The target was a stress-response A/B barrel domain-containing protein from Clostridia.

Target sequence: MIKHISMFRLSQSTDEPEQTEKLLFVKTQLEALPKEIDFIKESFVGTALFDVPSVSPPLLSFCDLVQILTFDTAEAAAAYPPHPAHLSLSKICSPLLSEIASIDFEI

Starting binder: KLEISIQFYSDDKNPMRRLIARALLLLIAFAVAADDDSEDAAEGRELMEEAEEVIAYAYENNDDGDPEIRRELEELLEILQSMFREFMGR

The two are predicted to dock like this:
Amino acid sequence: MIKHISMFRLSQSTDEPEQTEKLLFVKTQLEALPKEIDFIKESFVGTALFDVPSVSPPLLSFCDLVQILTFDTAEAAAAYPPHPAHLSLSKICSPLLSEIASIDFEI
Amino acid sequence: KLEISIQFYSDDKNPMRRLIARALLLLIAFAVAADDDSEDAAEGRELMEEAEEVIAYAYENNDDGDPEIRRELEELLEILQSMFREFMGR
């Protein structure tokens, strides 16, 4: 079983509604991937700003969104980056992001 | 042996951003692996040890003493120590 964890930082804006709009748009795009990619076994998308109001902001300063995907096999995980749905998402979302970091590991 | 692949892209040229992202990814990976009862204890320990090494290296190489970077490294270290106590308590 392969876990694919991605962290995303939004590009900076001088307008708070623009940052909220970017966040919600990117979150919605990430959440839609399992509908387009049938070999994603599990999908989780979290935002640090909206889901845990009592949590200290230290973790919030590292990233704006986290995605955790589960694949059954290394072959499935390797098929994810070139998948047309992932490529389309990257094209639409990459202008809204300033940092992207990901890790793949087996459990 | 655990096989790890990490990728990073940033518009910010500050090399400390890469180290912080790597450390945080390793800590998140450890948390995810620890939550799965089928995880090998050696694999979890390897993730945690690598996170410690990355944080220590970043701390030593923060030459400018940037207060924001130092704060983030201190937060990462606190998270690591909290996770270690939880892991050892099981």
């Amino acid at each position: 079983m392969i876990k694919h964890i991605s962290m995303f930082r939004l590009s900076q804006s001088t307008d708070e509604p623009e940052q909220t709009e970017k966040l919600l748009f990117v979150k919605t795009q990430l959440e839609a991937l399992p509908k387009e990619i049938d070999f994603i076994k599990e999908s989780f998308v979290g935002t640090a700003l909206f889901d845990v109001p009592s949590v200290s902001p230290p973790l919030l300063s590292f990233c704006d969104l986290v995605q955790i995907l589960t694949f059954d096999t290394a072959e499935a995980a390797a098929a994810y980056p070139p998948h047309p749905a992932h490529l389309s998402l990257s094209k639409i979302c990459s202008p809204l992001l300033s940092e992207i970091a990901s890790i793949d590991f087996e459990i | 042996k655990l096989e790890i692949s990490i990728q990073f892209y940033s518009d910010d040229k500050n090399p400390m951003r890469r180290l912080i992202a790597r450390a945080l990814l390793l800590l998140i990976a450890f948390a995810v692996a620890a939550d799965d009862d089928s995880e090998d204890a050696a694999e979890g320990r390897e993730l945690m040890e690598e996170a410690e090494e990355v944080i220590a290296y970043a701390y030593e190489n923060n030459d400018d003493g940037d207060p924001e970077i130092r704060r983030e490294l201190e937060e990462l270290l606190e998270i690591l120590q909290s996770m270690f106590r939880e892991f050892m308590g099981r």

Every structure and binding effect described here was a computational prediction, not a measurement.

## Mutant 1: Glu3Tyr

Binder Glu3, in the loop before strand 1, only grazed target Asp104, Phe105 and Glu106. Relative to the starting binder, Glu3Tyr seemed to favor complex formation in the prediction, and it became the working design. Tyrosine grazed the same residues, so its contacts did not explain the gain. Removing a negative charge beside acidic target side chains may have helped.

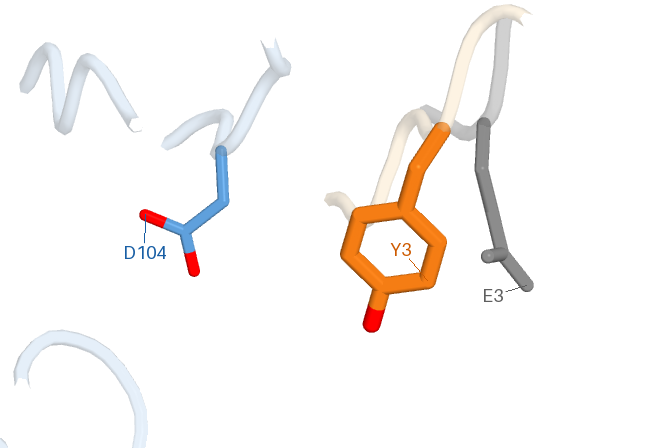
Glu3Tyr beside target Asp104, with the old side chain gray, the new one orange and target residues blue. In every panel, a dashed line is a polar contact in that particular model; the text counts only contacts that most of the models share.

## Mutant 2: Leu2Val

Binder Leu2, in the same loop, brushed target Phe105 and Glu106. Leu2Val was predicted to bind about the same as the working design and was not kept. Valine still brushed Phe105, and such a marginal contact probably had little to lose.

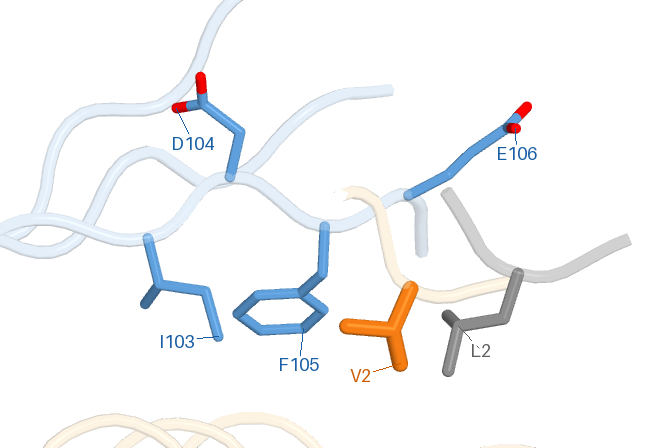
Leu2Val near target Ile103, Asp104, Phe105 and Glu106.

## Mutant 3: Gln7Trp

Binder Gln7, in strand 1, made a backbone hydrogen bond with target Ser102. In silico, the Gln7Trp mutant's affinity was on par with the working design, which stayed unchanged. Tryptophan kept the bond, as expected for an interaction between main-chain atoms.

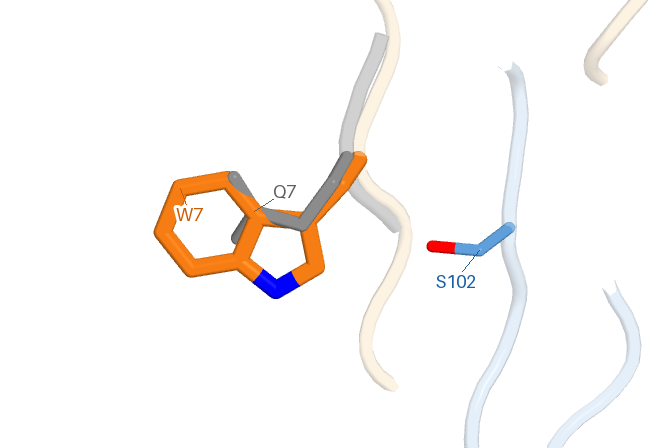
Gln7Trp beside target Ser102.

## Mutant 4: Tyr9Met

Further along strand 1, binder Tyr9 paired its backbone with target Ile100. For predicted binding, Tyr9Met was harmful and was dropped. Methionine leaned on Ile100 without that hydrogen bond, while binder Ser10 lost its bond to target Glu99 and binder Asp11 its packing against target Ser98. Tyrosine suits β-strands well and may have kept this end from fraying.

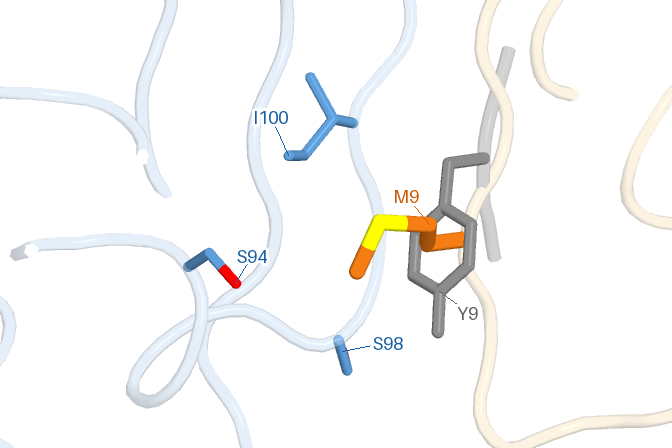
Tyr9Met with target Ser94, Ser98 and Ile100.

## Mutant 5: Leu47Ile

Binder Leu47, in helix 2, rested against target Phe105. Leu47Ile made the modelled binder far inferior to the working design and was discarded. Isoleucine had no lasting target contact, and binder Ile28 lost target Val66 while gaining Met7. Branching next to the backbone may have disturbed the packing of the helices.

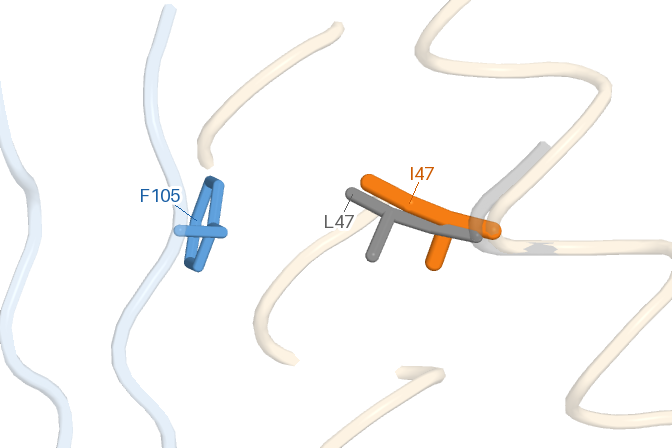
Leu47Ile near target Phe105.

## Mutant 6: Leu26Gly and Leu47Phe

Binder Leu26, in helix 1, lay against target Ile103, and binder Leu47 against target Phe105. Together, the mutations seemed to strongly disfavor complex formation in the prediction and were rejected. No reliable binding arrangement emerged. Glycine could have weakened the helix, or phenylalanine could have crowded its neighbors, but the effects were not separable.

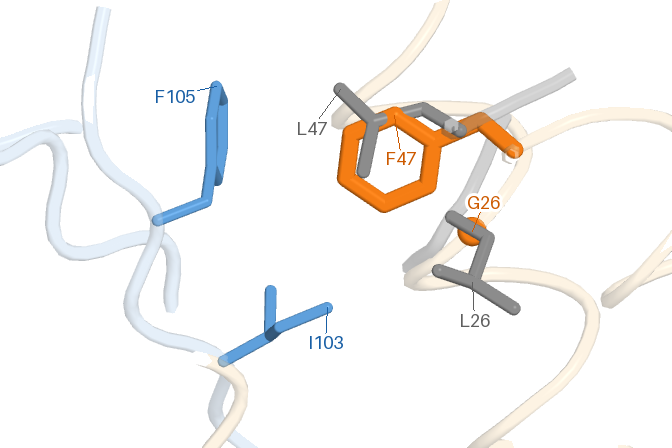
Leu26Gly and Leu47Phe with target Ile103 and Phe105.

## Mutant 7: Leu24Arg and Phe30Ala

In helix 1, binder Leu24 contacted target Met7, Phe62 and Cys63, while binder Phe30 had no regular target partner. This mutant was predicted to bind better, and it became the working design, with Tyr3 retained.

Arg24 still lay against Met7 and Phe62, presumably through its aliphatic stem, although its charge came close to target Arg9. Ala30 stayed off the target. Binder Tyr3 gained target Ile103, and binder Ile4 traded Ile103 for target Ile2 and a backbone hydrogen bond with target Asp104. Binder Leu25 and Leu26 lost target Ile5 and Ile103, respectively. Better strand pairing may have outweighed the nearby like charges, but neither mutation could be credited alone.

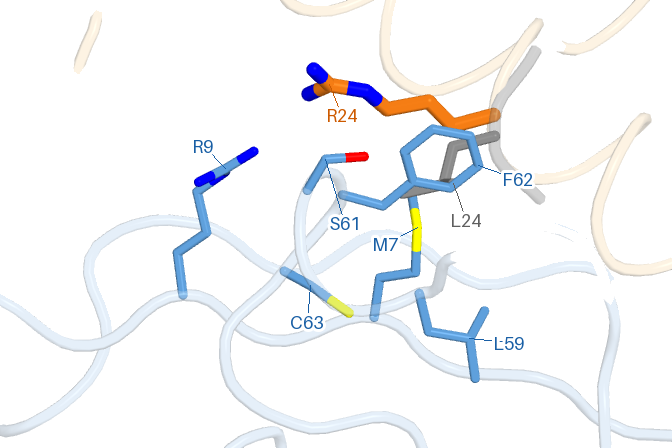
Leu24Arg among target Met7, Arg9, Phe62 and Cys63.

## Mutant 8: Ala21Leu and Ile28Leu

In helix 1, binder Ala21 lightly touched target Met7, Glu99 and Ala101, and binder Ile28 nestled among target Ile5, Met7, Leu59 and Phe62. In silico, affinity declined relative to the working design, so neither mutation was kept. Leu21 pressed on Met7, Phe62 and Ala101, while Leu28 kept only Ile5 and turned toward target Val55 and Val66. Binder Ile4 lost its backbone bond to target Asp104. Either mutation might have changed how the helix sat.

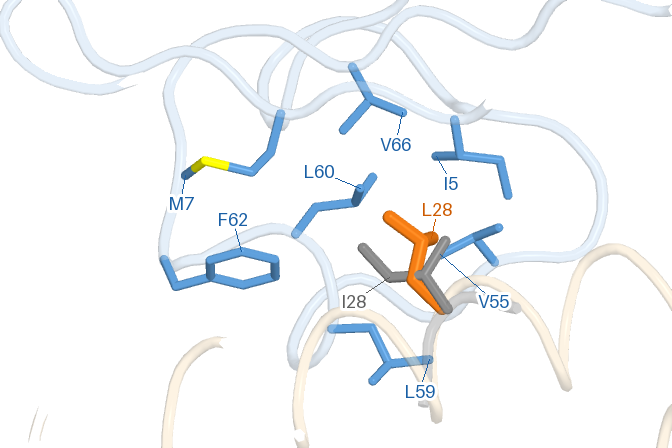
Ile28Leu among target Ile5, Met7, Val55, Leu59, Phe62 and Val66.

## Mutant 9: Ile4Leu and Ala21Leu

Binder Ile4, in strand 1, contacted target Ile2 and Asp104 and shared a backbone bond with the latter. Binder Ala21 sat loosely by target Met7, Glu99 and Ala101. The pair was harmful to predicted binding and was set aside. Leu4 preserved the old contacts, whereas Leu21 met Glu99, which binder Phe8 lost. That cast suspicion on position 21 without proving it.

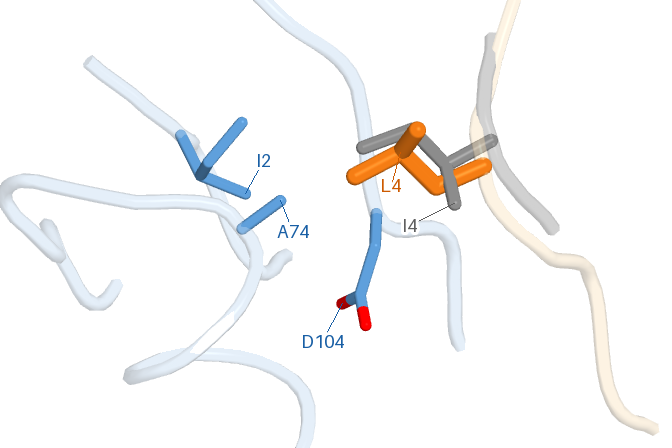
Ile4Leu with target Ile2, Ala74 and Asp104.

## Mutant 10: Gln7Trp and Gly89Glu

Binder Gln7 was backbone-paired with target Ser102, and binder Gly89, in helix 3, had no persistent target contact. The predictions put this mutant on par with the working design, which was retained. Trp7 kept the bond and also reached target Ile100, while Glu89 stayed clear. Position 7 again appeared to contribute mainly through its backbone.

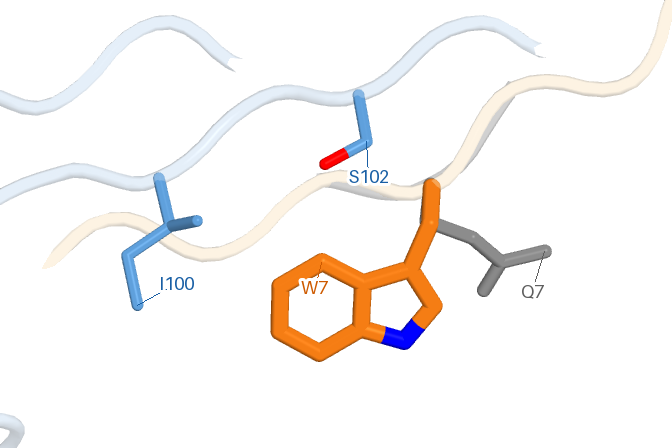
Gln7Trp with target Ile100 and Ser102.

## Mutant 11: Ile6Gly

Binder Ile6, in strand 1, sat against target Ile103. Relative to the working design, Ile6Gly seemed to disfavor the modelled complex and was dropped. Glycine made no stable contact, and neighboring binder Ser5 lost its hydrogen bonds to target Asp104. Removing a hydrophobic, β-branched side chain likely cost both packing and strand rigidity.

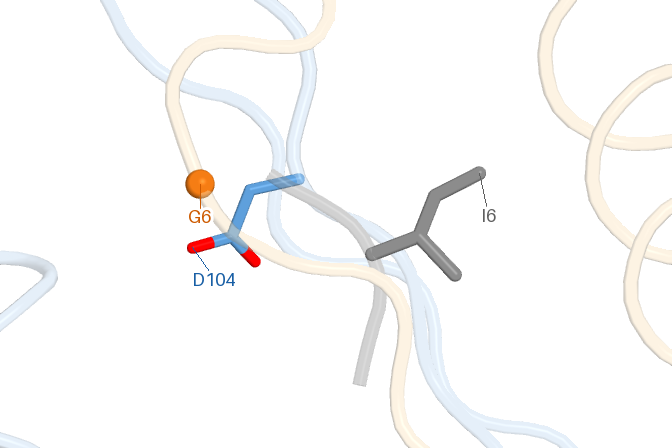
Ile6Gly near target Asp104, with the old binder overlaid on the new pose.

## Mutant 12: Leu2Val and Leu25Ile

Binder Leu2 skimmed target Phe105, and binder Leu25, in helix 1, covered target Met7, Ala101, Ser102 and Ile103. The mutant was predicted to bind much like the working design and was not adopted. Ile25 kept those partners and added target Ile5, and Val2 reached target Ile103. The binder shifted, with its Tyr3 now backbone-bonded to target Asp104 and its Ser5 to target Ser102. The new pairing apparently compensated for the old.

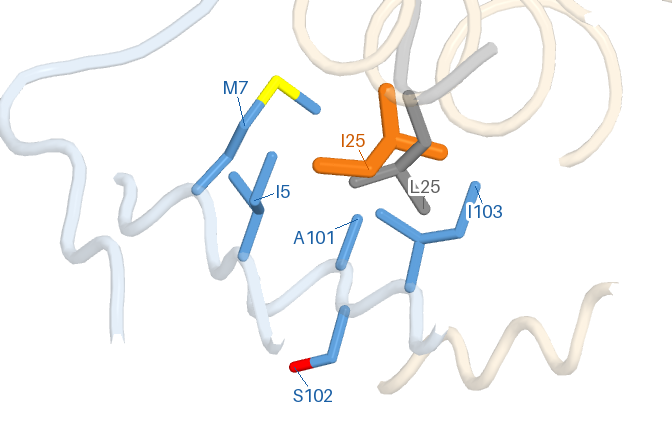
Leu25Ile among target Ile5, Met7, Ala101, Ser102 and Ile103.

## Mutant 13: Ala21Leu

Binder Ala21, in slight contact with target Met7, Glu99 and Ala101, was now mutated alone. Computed affinity declined relative to the working design, and alanine stayed. Leucine pressed against target Phe62 and Ala101, but binder Ile4 lost its backbone bond to target Asp104, and binder Tyr3 left target Ile103. The larger side chain probably pushed the binder out of its best fit, and it could have accounted for the declines in mutants 8 and 9.

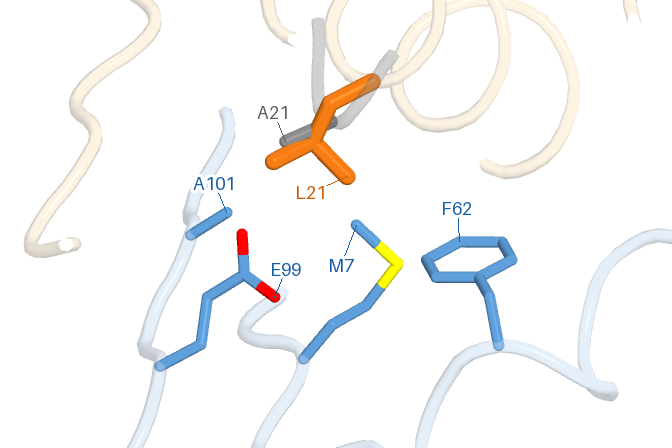
Ala21Leu with target Met7, Phe62, Glu99 and Ala101.

## Mutant 14: Leu2Phe and Ile6Ala

Binder Leu2 had only a glancing contact with target Phe105, while binder Ile6 rested on target Ile103. These mutations were very harmful to predicted binding and were discarded. Phe2 lay against Ile103 and Phe105, Ala6 moved to target Ala101, and the strand pairing slid as in mutant 12. Shrinking Ile6 was a plausible cause, given Ile6Gly, though Phe2 may have contributed.

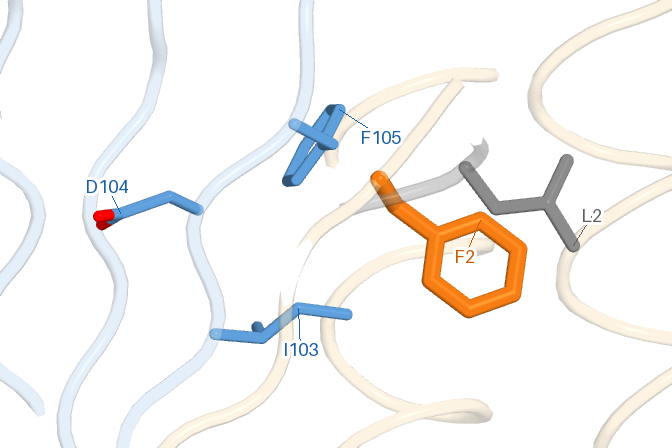
Leu2Phe near target Ile103, Asp104 and Phe105, with the old binder overlaid on the new pose.

## Mutant 15: Phe8Arg and Asp40Trp

Binder Phe8, in strand 1, leaned on target Glu99, and binder Asp40, in a loop, just reached target Ile107. In the model, the pair made the binder far inferior to the working design, and it was rejected. Arg8 formed a salt bridge with Glu99, and Trp40 contacted target Lys3, Phe105 and Ile107. However, the binder moved, and its Ile4 lost the backbone bond to target Asp104. The attractive new contacts apparently came at the expense of the overall fit.

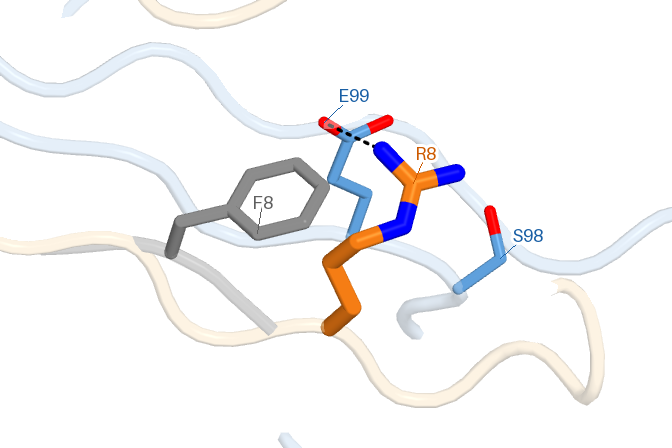
Phe8Arg near target Ser98 and Glu99, with the old binder overlaid on the new pose.

## Mutant 16: Arg17Tyr and Leu25Phe

In helix 1, binder Arg17 formed a salt bridge with target Glu99 while lying close to target Arg9. Binder Leu25 covered target Met7 and Ala101 through Ile103. The pair seemed to weigh heavily against complex formation in the prediction and was not kept. The binder could not be placed with confidence. Losing the salt bridge, forcing a ring into a site that had accepted isoleucine, or both could have been responsible.

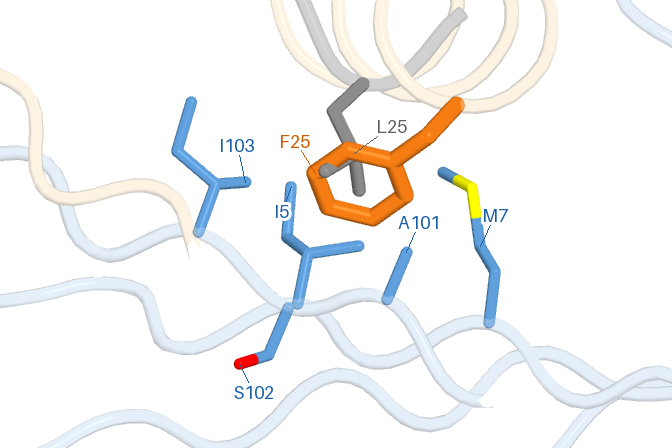
Leu25Phe with target Ile5, Met7, Ala101, Ser102 and Ile103.

## Mutant 17: Ile6Arg and Ala29Glu

Binder Ile6 contacted target Ile103, and binder Ala29, in helix 1, tucked against target Ile103 and Phe105. This mutant was predicted to bind far worse than the working design and was dropped. Its position on the target was uncertain. Both mutations put charge against hydrophobic side chains, where shedding water is costly, so either could have done the damage.

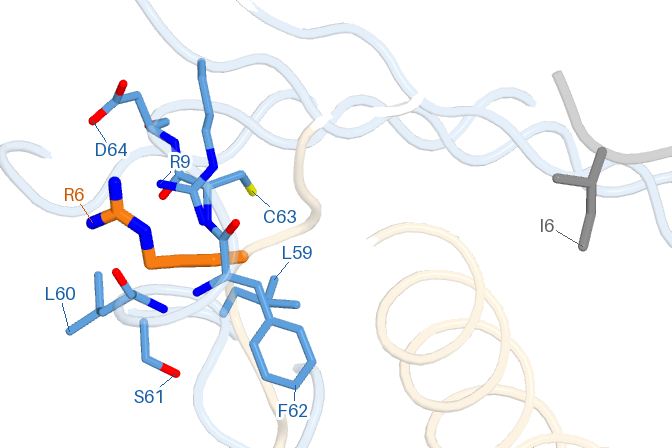
Ile6Arg with target Arg9 and Leu59 through Asp64, with the mutant overlaid on the earlier design's pose.

## Mutant 18: Ile28Val and Glu74Asp

Binder Ile28 sat among target Ile5, Met7, Leu59 and Phe62, while binder Glu74, in helix 3, had no consistent target contact. In silico, affinity fell below that of the working design, which stood. Val28 gained target Val55 but lost Phe62, as Leu28 had, and Asp74 remained off the target. Valine may have underfilled the site, although aspartate's lower helix propensity could also have mattered.

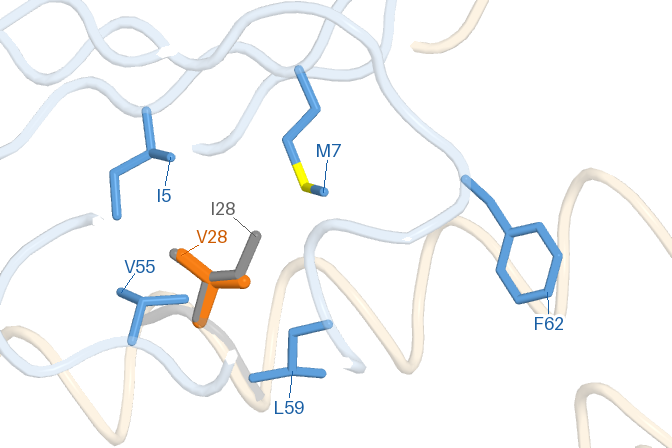
Ile28Val among target Ile5, Met7, Val55, Leu59 and Phe62.

## Mutant 19: Tyr3Glu and Met83Leu

Binder Tyr3 lay against target Ile103 and Phe105, and binder Met83, in helix 3, did not reliably reach the target. The pair was detrimental to predicted binding and was not kept. Glu3 only grazed target Asp104, Phe105 and Glu106, binder Ile4 lost its hold on target Ile2 and Asp104, and Leu83 gained no partner. This agreed with mutant 1 in favoring tyrosine, though Met83Leu was not tested separately.

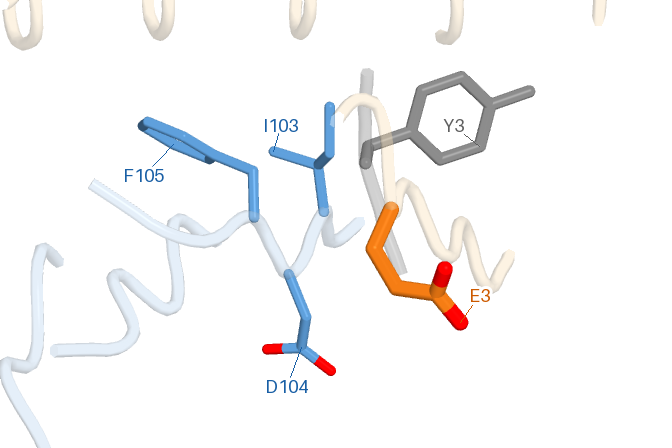
Tyr3Glu with target Ile103, Asp104 and Phe105.

## The final design and the target's preferences

The best design overall was mutant 7, carrying Glu3Tyr, Leu24Arg and Phe30Ala. It was predicted to bind far better than the starting binder, with a confidently modelled interface.

Final binder: KLYISIQFYSDDKNPMRRLIARARLLLIAAAVAADDDSEDAAEGRELMEEAEEVIAYAYENNDDGDPEIRRELEELLEILQSMFREFMGR

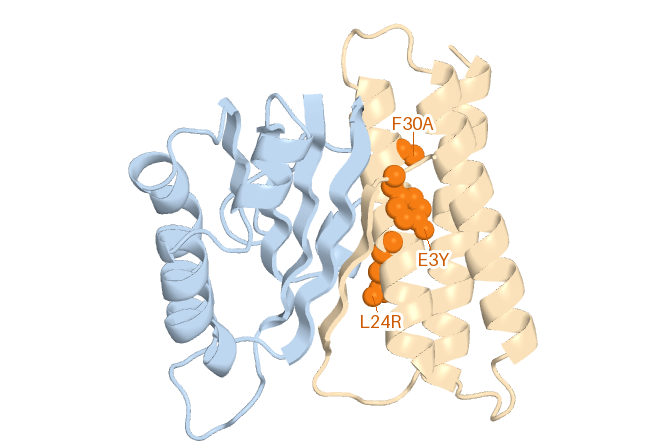
The final complex, with the target pale blue, the binder pale orange and side chains that differ from the start as orange spheres.

The predictions favored a binder strand paired along target Ser98 to Asp104, through the backbones of binder Ile4, Ser5, Gln7, Tyr9 and Asp11. They preferred tyrosine to glutamate at binder position 3, a substantial hydrophobic side chain at 6 and tyrosine to methionine at 9, while position 7 tolerated even tryptophan. Binder Ser10 and Arg17 supplied polar partners for target Glu99.

Beside the strand, binder helix 1 covered the hydrophobic patch of target Ile5, Met7, Phe62, Ile103 and Phe105, helped at Phe62 by binder Leu76 and Ile79. The favored helix had a small residue at 21, leucine or isoleucine at 25, isoleucine at 28, and nonpolar Ala29 and Val32. Arg24 was favored together with Ala30, and leucine was preferred at 47.

The predictions argued against extra bulk at binder position 21, shrinking Ile6 and β-branching at 47. Less certainly, since the mutations came in pairs, they also argued against charge at 6 or 29, a ring at 25, glycine at 26, and new contacts that pulled the strand out of place.